# A nanobody against a Bacillota HTH-like domain

An arginine on a target helix lay where the starting nanobody's framework and CDR3 came together, in a site rich in basic side chains. The target was an HTH-like domain-containing protein from Bacillota, possibly a single domain of it. All structures and effects on binding described here came from computation, not experiment.

Target sequence: MRSSYYDSKNKQESNRARENKELTEKIKEIHLKSSKRYGAPKIHEALKKASYVVSEKRVQRLMKKAGIRSIITKK

Starting nanobody: QVQLVESGGGLVQPGGSLRLSCAASGSISKIGDMGWYRQAPGEQRESVASMDDDGKGYYADSVKGRFTISRDNAKNTVALQMNSLKPEDTAVYYCHAEVEDDGEEYDYWGQGTQVTVSS

Co-folded model of the target and the binder:
Amino acid sequence: MRSSYYDSKNKQESNRARENKELTEKIKEIHLKSSKRYGAPKIHEALKKASYVVSEKRVQRLMKKAGIRSIITKK
Amino acid sequence: QVQLVESGGGLVQPGGSLRLSCAASGSISKIGDMGWYRQAPGEQRESVASMDDDGKGYYADSVKGRFTISRDNAKNTVALQMNSLKPEDTAVYYCHAEVEDDGEEYDYWGQGTQVTVSS
Repeated sequence: MRSSYYDSKNKQESNRARENKELTEKIKEIHLKSSKRYGAPKIHEALKKASYVVSEKRVQRLMKKAGIRSIITKK
Repeated sequence: QVQLVESGGGLVQPGGSLRLSCAASGSISKIGDMGWYRQAPGEQRESVASMDDDGKGYYADSVKGRFTISRDNAKNTVALQMNSLKPEDTAVYYCHAEVEDDGEEYDYWGQGTQVTVSS
């Protein structure tokens, strides 16, 4: 059933790139659901609750590359 | 260029322990995240554990409490202590490092080391 997955020596890089796309889509979803208020720490916490293995710094890097910025809430 | 060299895989009984180790060498600017992925036959590669350059670890739910990731930034090494191993942990384990160079991130992978948990 998974014979179509026998792509060459680049599987490892492809899997990381695909994971980055999936994470970025999820980050956008979480950001929008927060009315664009969540920054990286809160988005990271939401991802952890959804069982993603991801560092907060990786979330920050993905948000920067995607142009995702939070609305800053005054303390 | 960066090379990752893994060691420590093998055959172990259920309930046993293994320790994987990985060393990065070469022209290394800055390593961000280091970690471990695994892939069982017929399945997609999944992240197992990751550690950032501040030493904070992150784990898949399936391995929490059993696996411990550790890292030595001075030696550019990462290790995975795997305790209470189960047949479901059988996979090829790949070391991963994210290296930052000139504002870009590059992913490097080891060749993989087989872990087999079998009675």

Numbering runs sequentially along each chain and follows no antibody scheme. Each candidate was made from the running best, initially the starting nanobody, and compared with it.

## Asp52 to Ser, Tyr58 to Trp

The first candidate had serine in place of Asp52 and tryptophan in place of Tyr58, both in CDR2. Asp52 had grazed target Ser55 and Lys57, while Tyr58 lay against target His44, Val54 and Ser55. This sequence was predicted to bind more loosely. No reliable pose emerged, and neither change could be singled out.

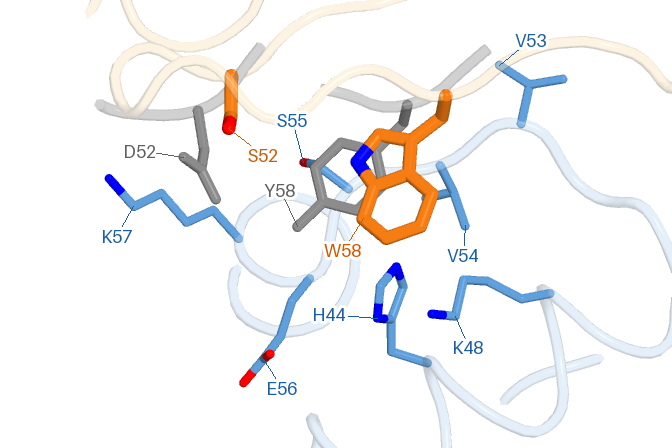
Binder Ser52 and Trp58 near target His44, Val54, Ser55 and Lys57, with old side chains gray, new ones orange and target residues blue. Only one of the repeated predictions is pictured each time, with dashes for its possible hydrogen bonds; the discussion ignores those that don't recur across predictions.

## Asp52 to Thr

Threonine in place of Asp52 altered only the light contact with target Ser55 and Lys57. Carrying it, the binder formed a weaker predicted interaction than the running best. The pose was uncertain, but a negative charge near Lys57 may have helped even without close contact.

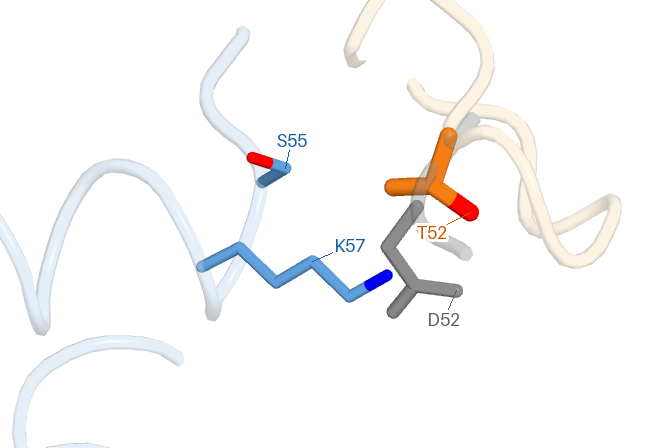
Threonine in place of binder Asp52, with target Ser55 and Lys57.

## Gly32 to Asn, Glu105 to Phe

Asparagine in place of CDR1 Gly32 came with phenylalanine in place of CDR3 Glu105. The glycine had no steady contact; the glutamate had packed on target Arg61 and formed a salt bridge with Lys65. The computed binding call was a gain, and this became the running best. Both new side chains packed on Arg61, perhaps covering it well enough to outweigh the lost salt bridge.

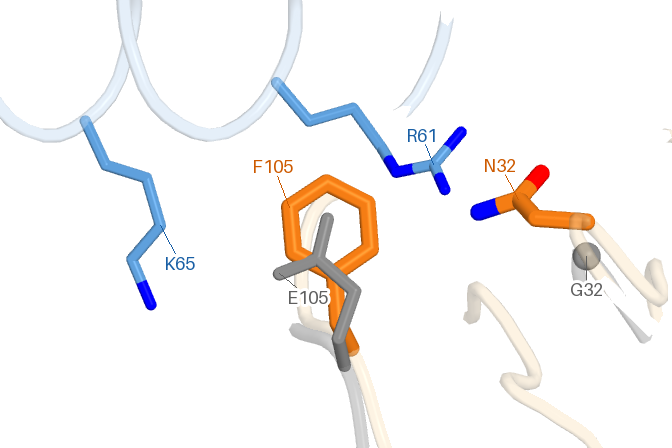
Binder Asn32 and Phe105, with target Arg61 and Lys65.

## Asp53 to Tyr

Tyrosine in place of CDR2 Asp53 removed an acid that had paired with target Lys57. The sequence was predicted to bind more loosely. The pose shifted and the tyrosine found no steady partner, so apparently nothing compensated for the salt bridge.

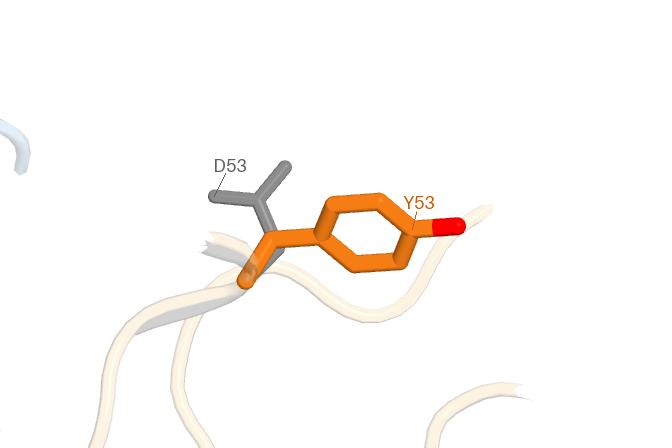
Tyrosine in place of binder Asp53, with no target residue near enough to draw.

## Asp53 to His, Tyr58 to Arg

Histidine in place of Asp53, the partner of target Lys57, accompanied arginine in place of Tyr58, which had covered target His44, Val54 and Ser55. The modelled interaction was far weaker than that of the running best. No dependable pose was found; removing an acid while adding a base plausibly suited this positive surface poorly.

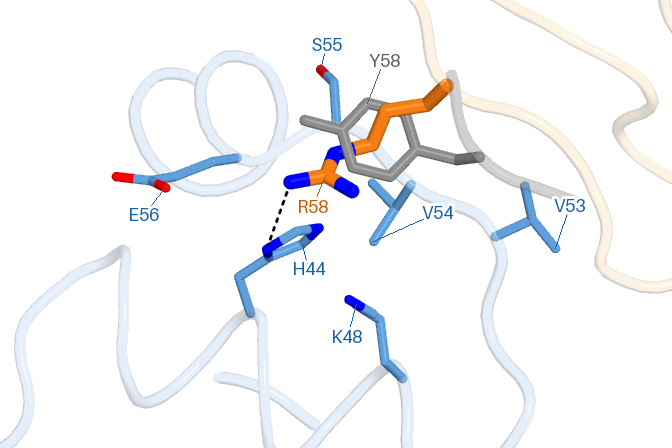
Arginine in place of binder Tyr58, with target His44, Lys48, Val54 and Ser55.

## Asp53 to Tyr, Asp54 to Trp

Tyrosine in place of Asp53 and tryptophan in place of Asp54 replaced both acids bridging to target Lys57. The predicted call was a large loss, and the binder could not be placed with confidence. The drop exceeded that for Tyr53 alone, suggesting an added cost from the change at 54.

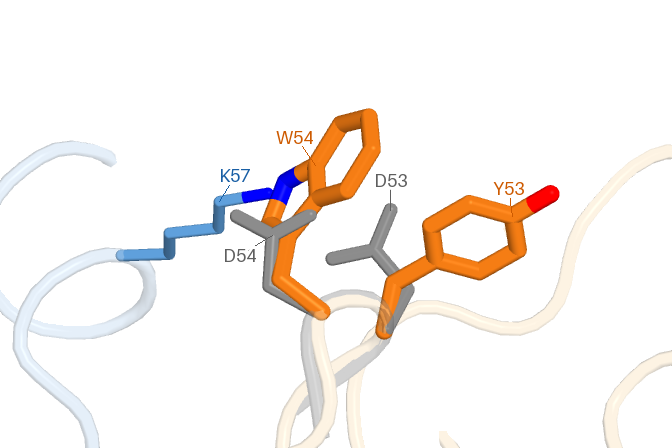
Binder Tyr53 and Trp54 laid onto the earlier pose, with target Lys57.

## Asp54 to Tyr

Tyrosine in place of Asp54 removed just that residue's salt bridge to target Lys57. Binding was expected to be looser. The ring only brushed Lys57, and binder Lys30 now lay close to that lysine, so repulsion may have compounded the lost attraction.

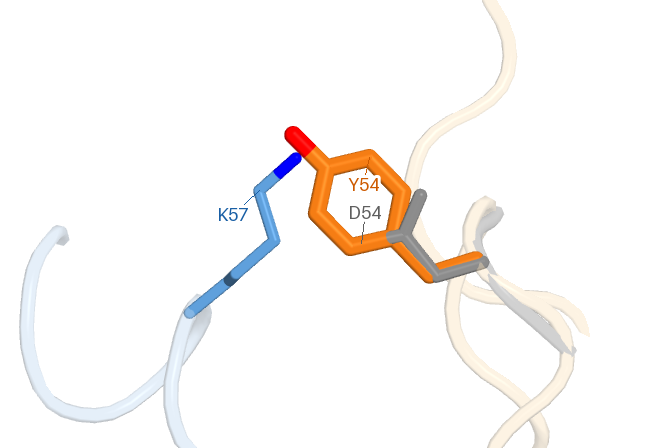
Tyrosine in place of binder Asp54, with target Lys57.

## Asp107 to Trp

This candidate had tryptophan in place of CDR3 Asp107, which had both packed and formed a salt bridge with target Arg16. The predicted interaction was weaker. In a shifted pose the ring lay on target Arg58, and binder Tyr37 lost its hydrogen bond to Arg16 while His96 lost its packing there. The bulky ring seemed to unsettle the whole cluster.

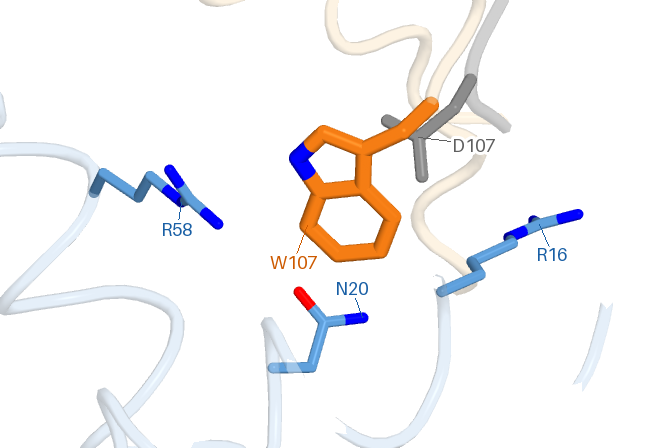
Tryptophan in place of binder Asp107, with target Arg16, Asn20 and Arg58.

## Asp33 to Gln, His96 to Tyr

Glutamine in place of CDR1 Asp33 was paired with tyrosine in place of CDR3 His96. Asp33 had hydrogen-bonded to target Ser55 and bridged to Arg61; His96 had packed on target Arg16. The computed call was a loss. In a different pose, Gln33 hydrogen-bonded to target Lys48 and lay along Val53 to Ser55, while Tyr96 packed on Val53 and hydrogen-bonded to Arg58. These contacts apparently could not replace the original arrangement.

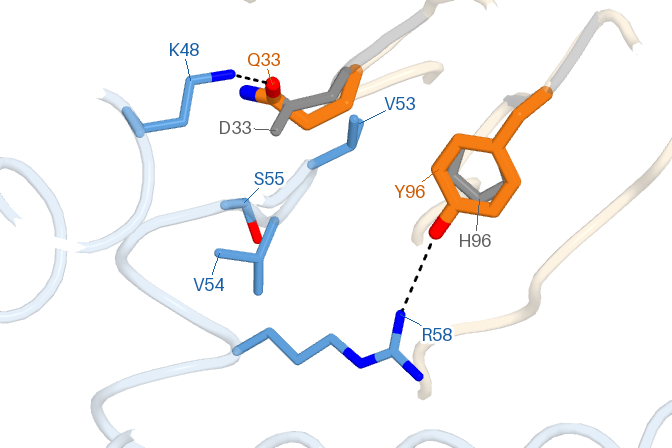
Binder Gln33 and Tyr96, with target Lys48, Val53, Val54, Ser55 and Arg58.

## Asp53 to Leu

Leucine in place of Asp53 set a similarly sized, nonpolar side chain where the salt bridge to target Lys57 had been. The sequence was predicted to bind more loosely. Leucine made no lasting contact, although binder Arg45 gained packing on target Asn15. As with tyrosine, the missing charge was a likely cause.

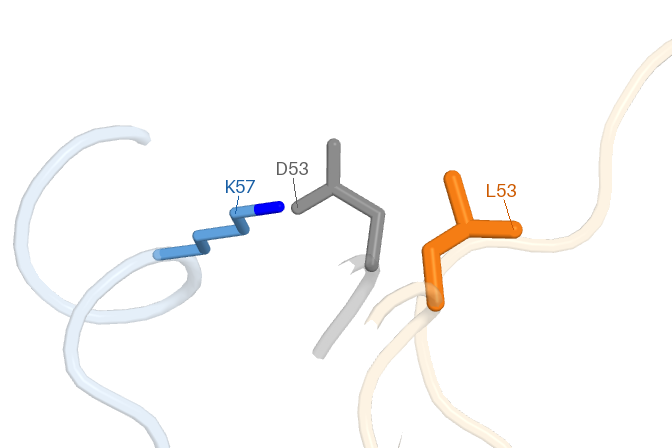
Leucine in place of binder Asp53, with target Lys57.

## Ser50 to Asn, Asp107 to Ser

Asparagine in place of CDR2 Ser50, which had skimmed target Val53, came with serine in place of Asp107, the salt-bridge partner of target Arg16. The modelled interaction roughly matched the running best, which was retained. Asn50 lightly touched target Val53 to Ser55, and Ser107 packed on Arg16 and hydrogen-bonded to it. A small hydroxyl may have stood in for the acid, though Asn50 could have masked a cost.

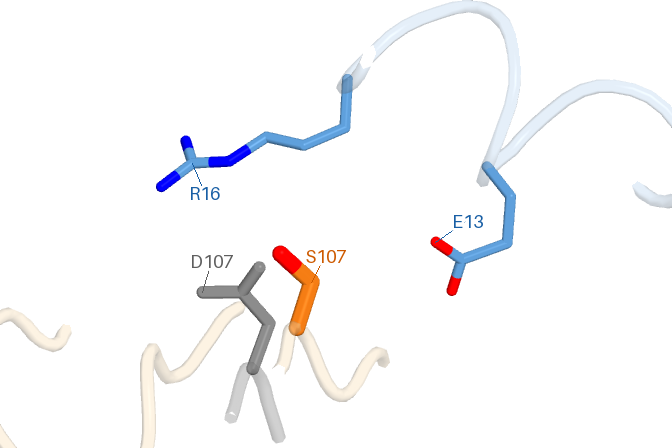
Serine in place of binder Asp107, with target Glu13 and Arg16.

## Asp53 to Glu, Tyr58 to Leu

Glutamate in place of Asp53 lengthened the acid facing target Lys57, and leucine in place of Tyr58 removed the ring on target His44, Val54 and Ser55. The predicted call was a loss. Glu53 kept the salt bridge, and Leu58 packed on target Val53 to Ser55. Binder Arg45 gained contacts with target Asn15, but binder Asp33, Ser47 and Asp61 lost contacts with the target's Ser51 to Ser55 loop, which may explain the decline.

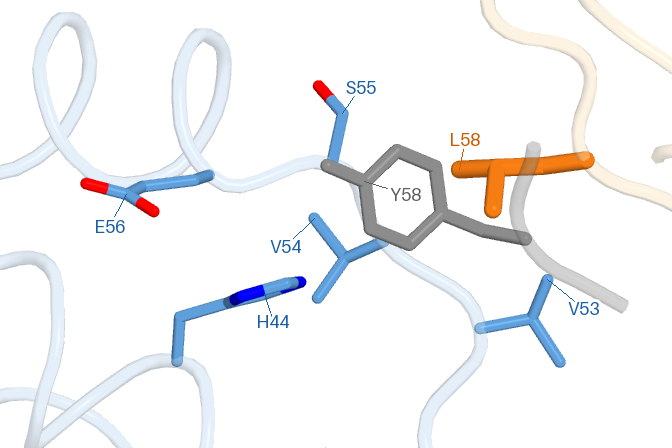
Leucine in place of binder Tyr58, with target His44, Val53, Val54 and Ser55.

## Gly55 to Lys

Lysine in place of CDR2 Gly55 added a side chain where there had been no steady target contact. The sequence was predicted to bind more tightly and became the running best. The lysine itself found no partner. However, binder Asp52 now packed on and hydrogen-bonded to target Ser55 and bridged to Arg61, while binder Asp33 lost its bond to Ser55 and Asp54 its bridge to Lys57. The benefit was probably indirect, through a resettling of CDR2.

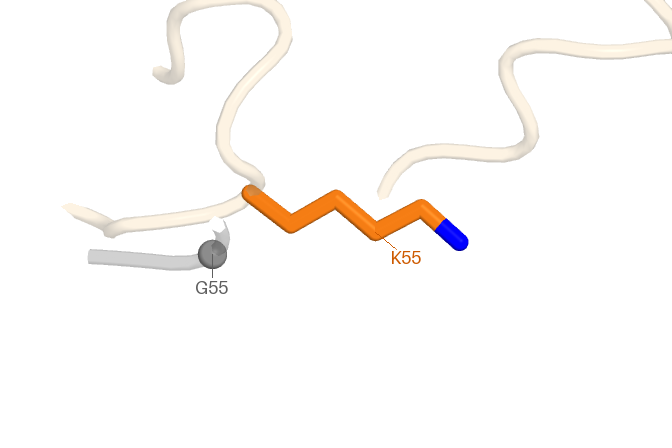
Lysine in place of binder Gly55, with no target residue near enough to draw.

## Asp52 to Glu, Tyr59 to Phe

Glutamate in place of Asp52, now engaged with target Ser55, Lys57 and Arg61, accompanied phenylalanine in place of CDR2 Tyr59, which had grazed target Val53. The computed interaction was weaker. Both replacements kept those contacts, and binder Asp54 regained its salt bridge. Yet binder Ser47 left target Val53 and Tyr58 left target His44 and Lys48, so poorer packing nearby may have been responsible.

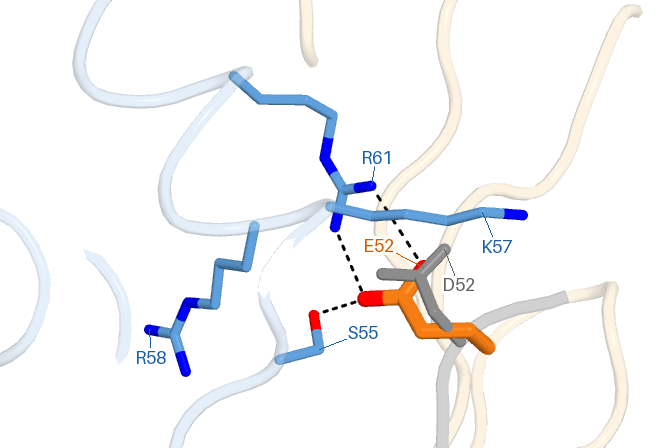
Glutamate in place of binder Asp52, with target Ser55, Lys57, Arg58 and Arg61.

## Asp54 to Ser, Tyr106 to Lys

Serine in place of Asp54, which had packed on target Lys57, came with lysine in place of CDR3 Tyr106, which had no steady contact. The predicted call was a loss. Ser54 hydrogen-bonded to Lys57 and Lys106 stayed unengaged. The pose shifted, restoring binder Asp33's bond to target Ser55 but detaching Asp52 from Ser55 and Arg61. Both changes made the binder more positive, a possible cause.

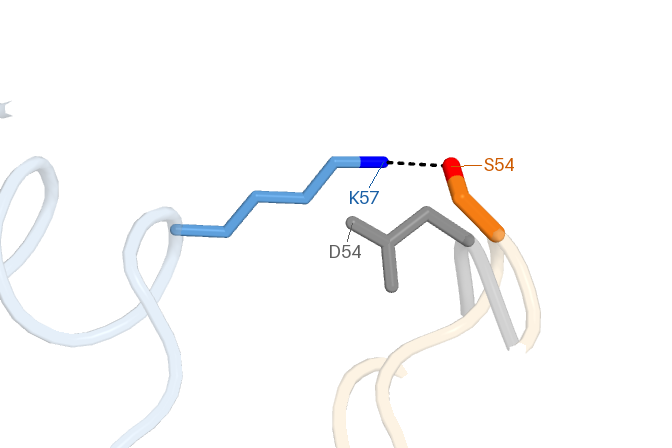
Serine in place of binder Asp54, with target Lys57.

## Tyr58 to Asn, Phe105 to Gln

Asparagine in place of Tyr58 was combined with glutamine in place of Phe105. The rings had rested on target His44, Lys48, Val54 and Ser55, and on target Arg61 and Lys65, respectively. This sequence was predicted to bind more tightly and became the running best. Asn58 kept the packing on Val54 and Ser55, and Gln105 hydrogen-bonded to Lys65. Amides may have suited these largely polar surroundings, though their separate contributions were unknown.

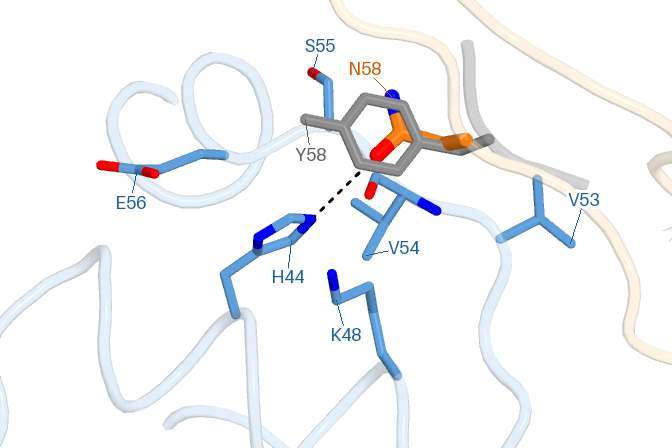
Asparagine in place of binder Tyr58, with target His44, Lys48, Val54 and Ser55.

## Asp107 to Asn

Asparagine in place of Asp107 kept the shape but removed the charge held against target Arg16. The modelled interaction was far weaker. The pose shifted, leaving Asn107 brushing target Arg58 and binder Glu98 packed on it. Binder Asp33, by then bridged to Arg16, lost that link; Tyr37 lost its bond to Arg16, and Asp52 its bond to target Ser55. Given the earlier serine result, losing hold of Arg16 seemed a better explanation than charge alone.

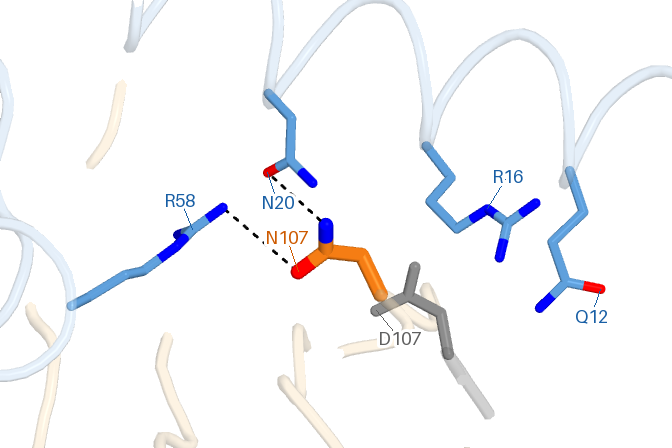
Asparagine in place of binder Asp107, with target Gln12, Arg16, Asn20 and Arg58.

## Asp33 to Arg, Asp107 to Arg

Arginine in place of both Asp33 and Asp107 reversed charges that had formed salt bridges with target Arg16. The computed call was a large loss. No credible pose resulted, consistent with repulsion from that arginine.

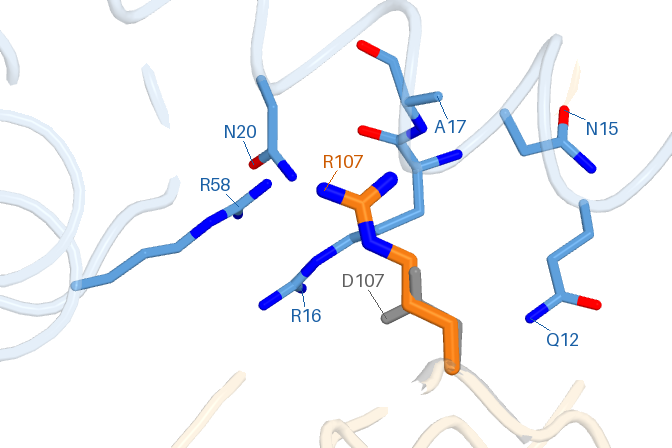
Arginine in place of binder Asp107, laid onto the earlier pose, with target Asn15, Arg16 and Arg58.

## Ser50 to Gly, Asp107 to Pro

Glycine in place of Ser50, which had skimmed target Val53 and Ser55, came with proline in place of Asp107, the partner of target Arg16. The sequence was predicted to bind far more loosely. Gly50 still grazed Val53, but Pro107 had no steady contact, and binder Gln105 lost its bond to target Lys65. Proline offered Arg16 no polar side chain and may also have distorted CDR3.

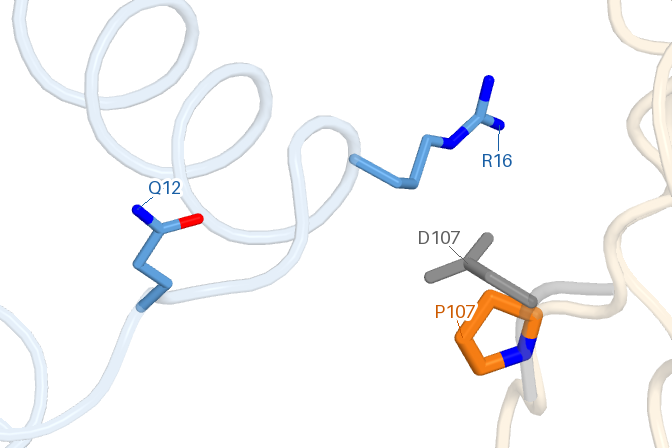
Proline in place of binder Asp107, with target Gln12 and Arg16.

## The final design and what the target wants

The overall best carried asparagine in place of Gly32, lysine in place of Gly55, asparagine in place of Tyr58 and glutamine in place of Glu105. It was predicted to bind far better than the start, with moderate confidence in its interface.

Final nanobody: QVQLVESGGGLVQPGGSLRLSCAASGSISKINDMGWYRQAPGEQRESVASMDDDKKGNYADSVKGRFTISRDNAKNTVALQMNSLKPEDTAVYYCHAEVEDDGEQYDYWGQGTQVTVSS

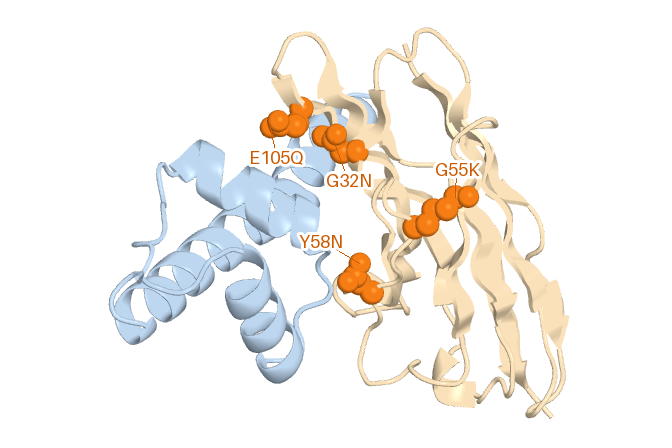
The final complex, target pale blue and binder pale orange, with side chains that differ from the start as orange spheres.

The predictions favored surrounding target Arg16 with binder Asp33, Tyr37, His96, Glu98 and Asp107. Aspartate was the safest choice at 107; serine was tolerated in one paired change. They also favored the CDR2 aspartates, with Asp52 on target Ser55 and Arg61, and Asp53 and Asp54 facing Lys57.

Around these, the favored design used amides: Asn32 on target Arg61, Asn58 on Val54 and Ser55, and Gln105 on Lys65, each introduced alongside another change. Framework Arg45, Ser47 and Asp61 also made contacts but were never varied.

The predictions argued against bulky or nonpolar replacements for the interface aspartates, asparagine at 107, and positive charge aimed at the target's arginines and lysines. Binder Lys55, where a basic residue did help, made no steady contact with the target.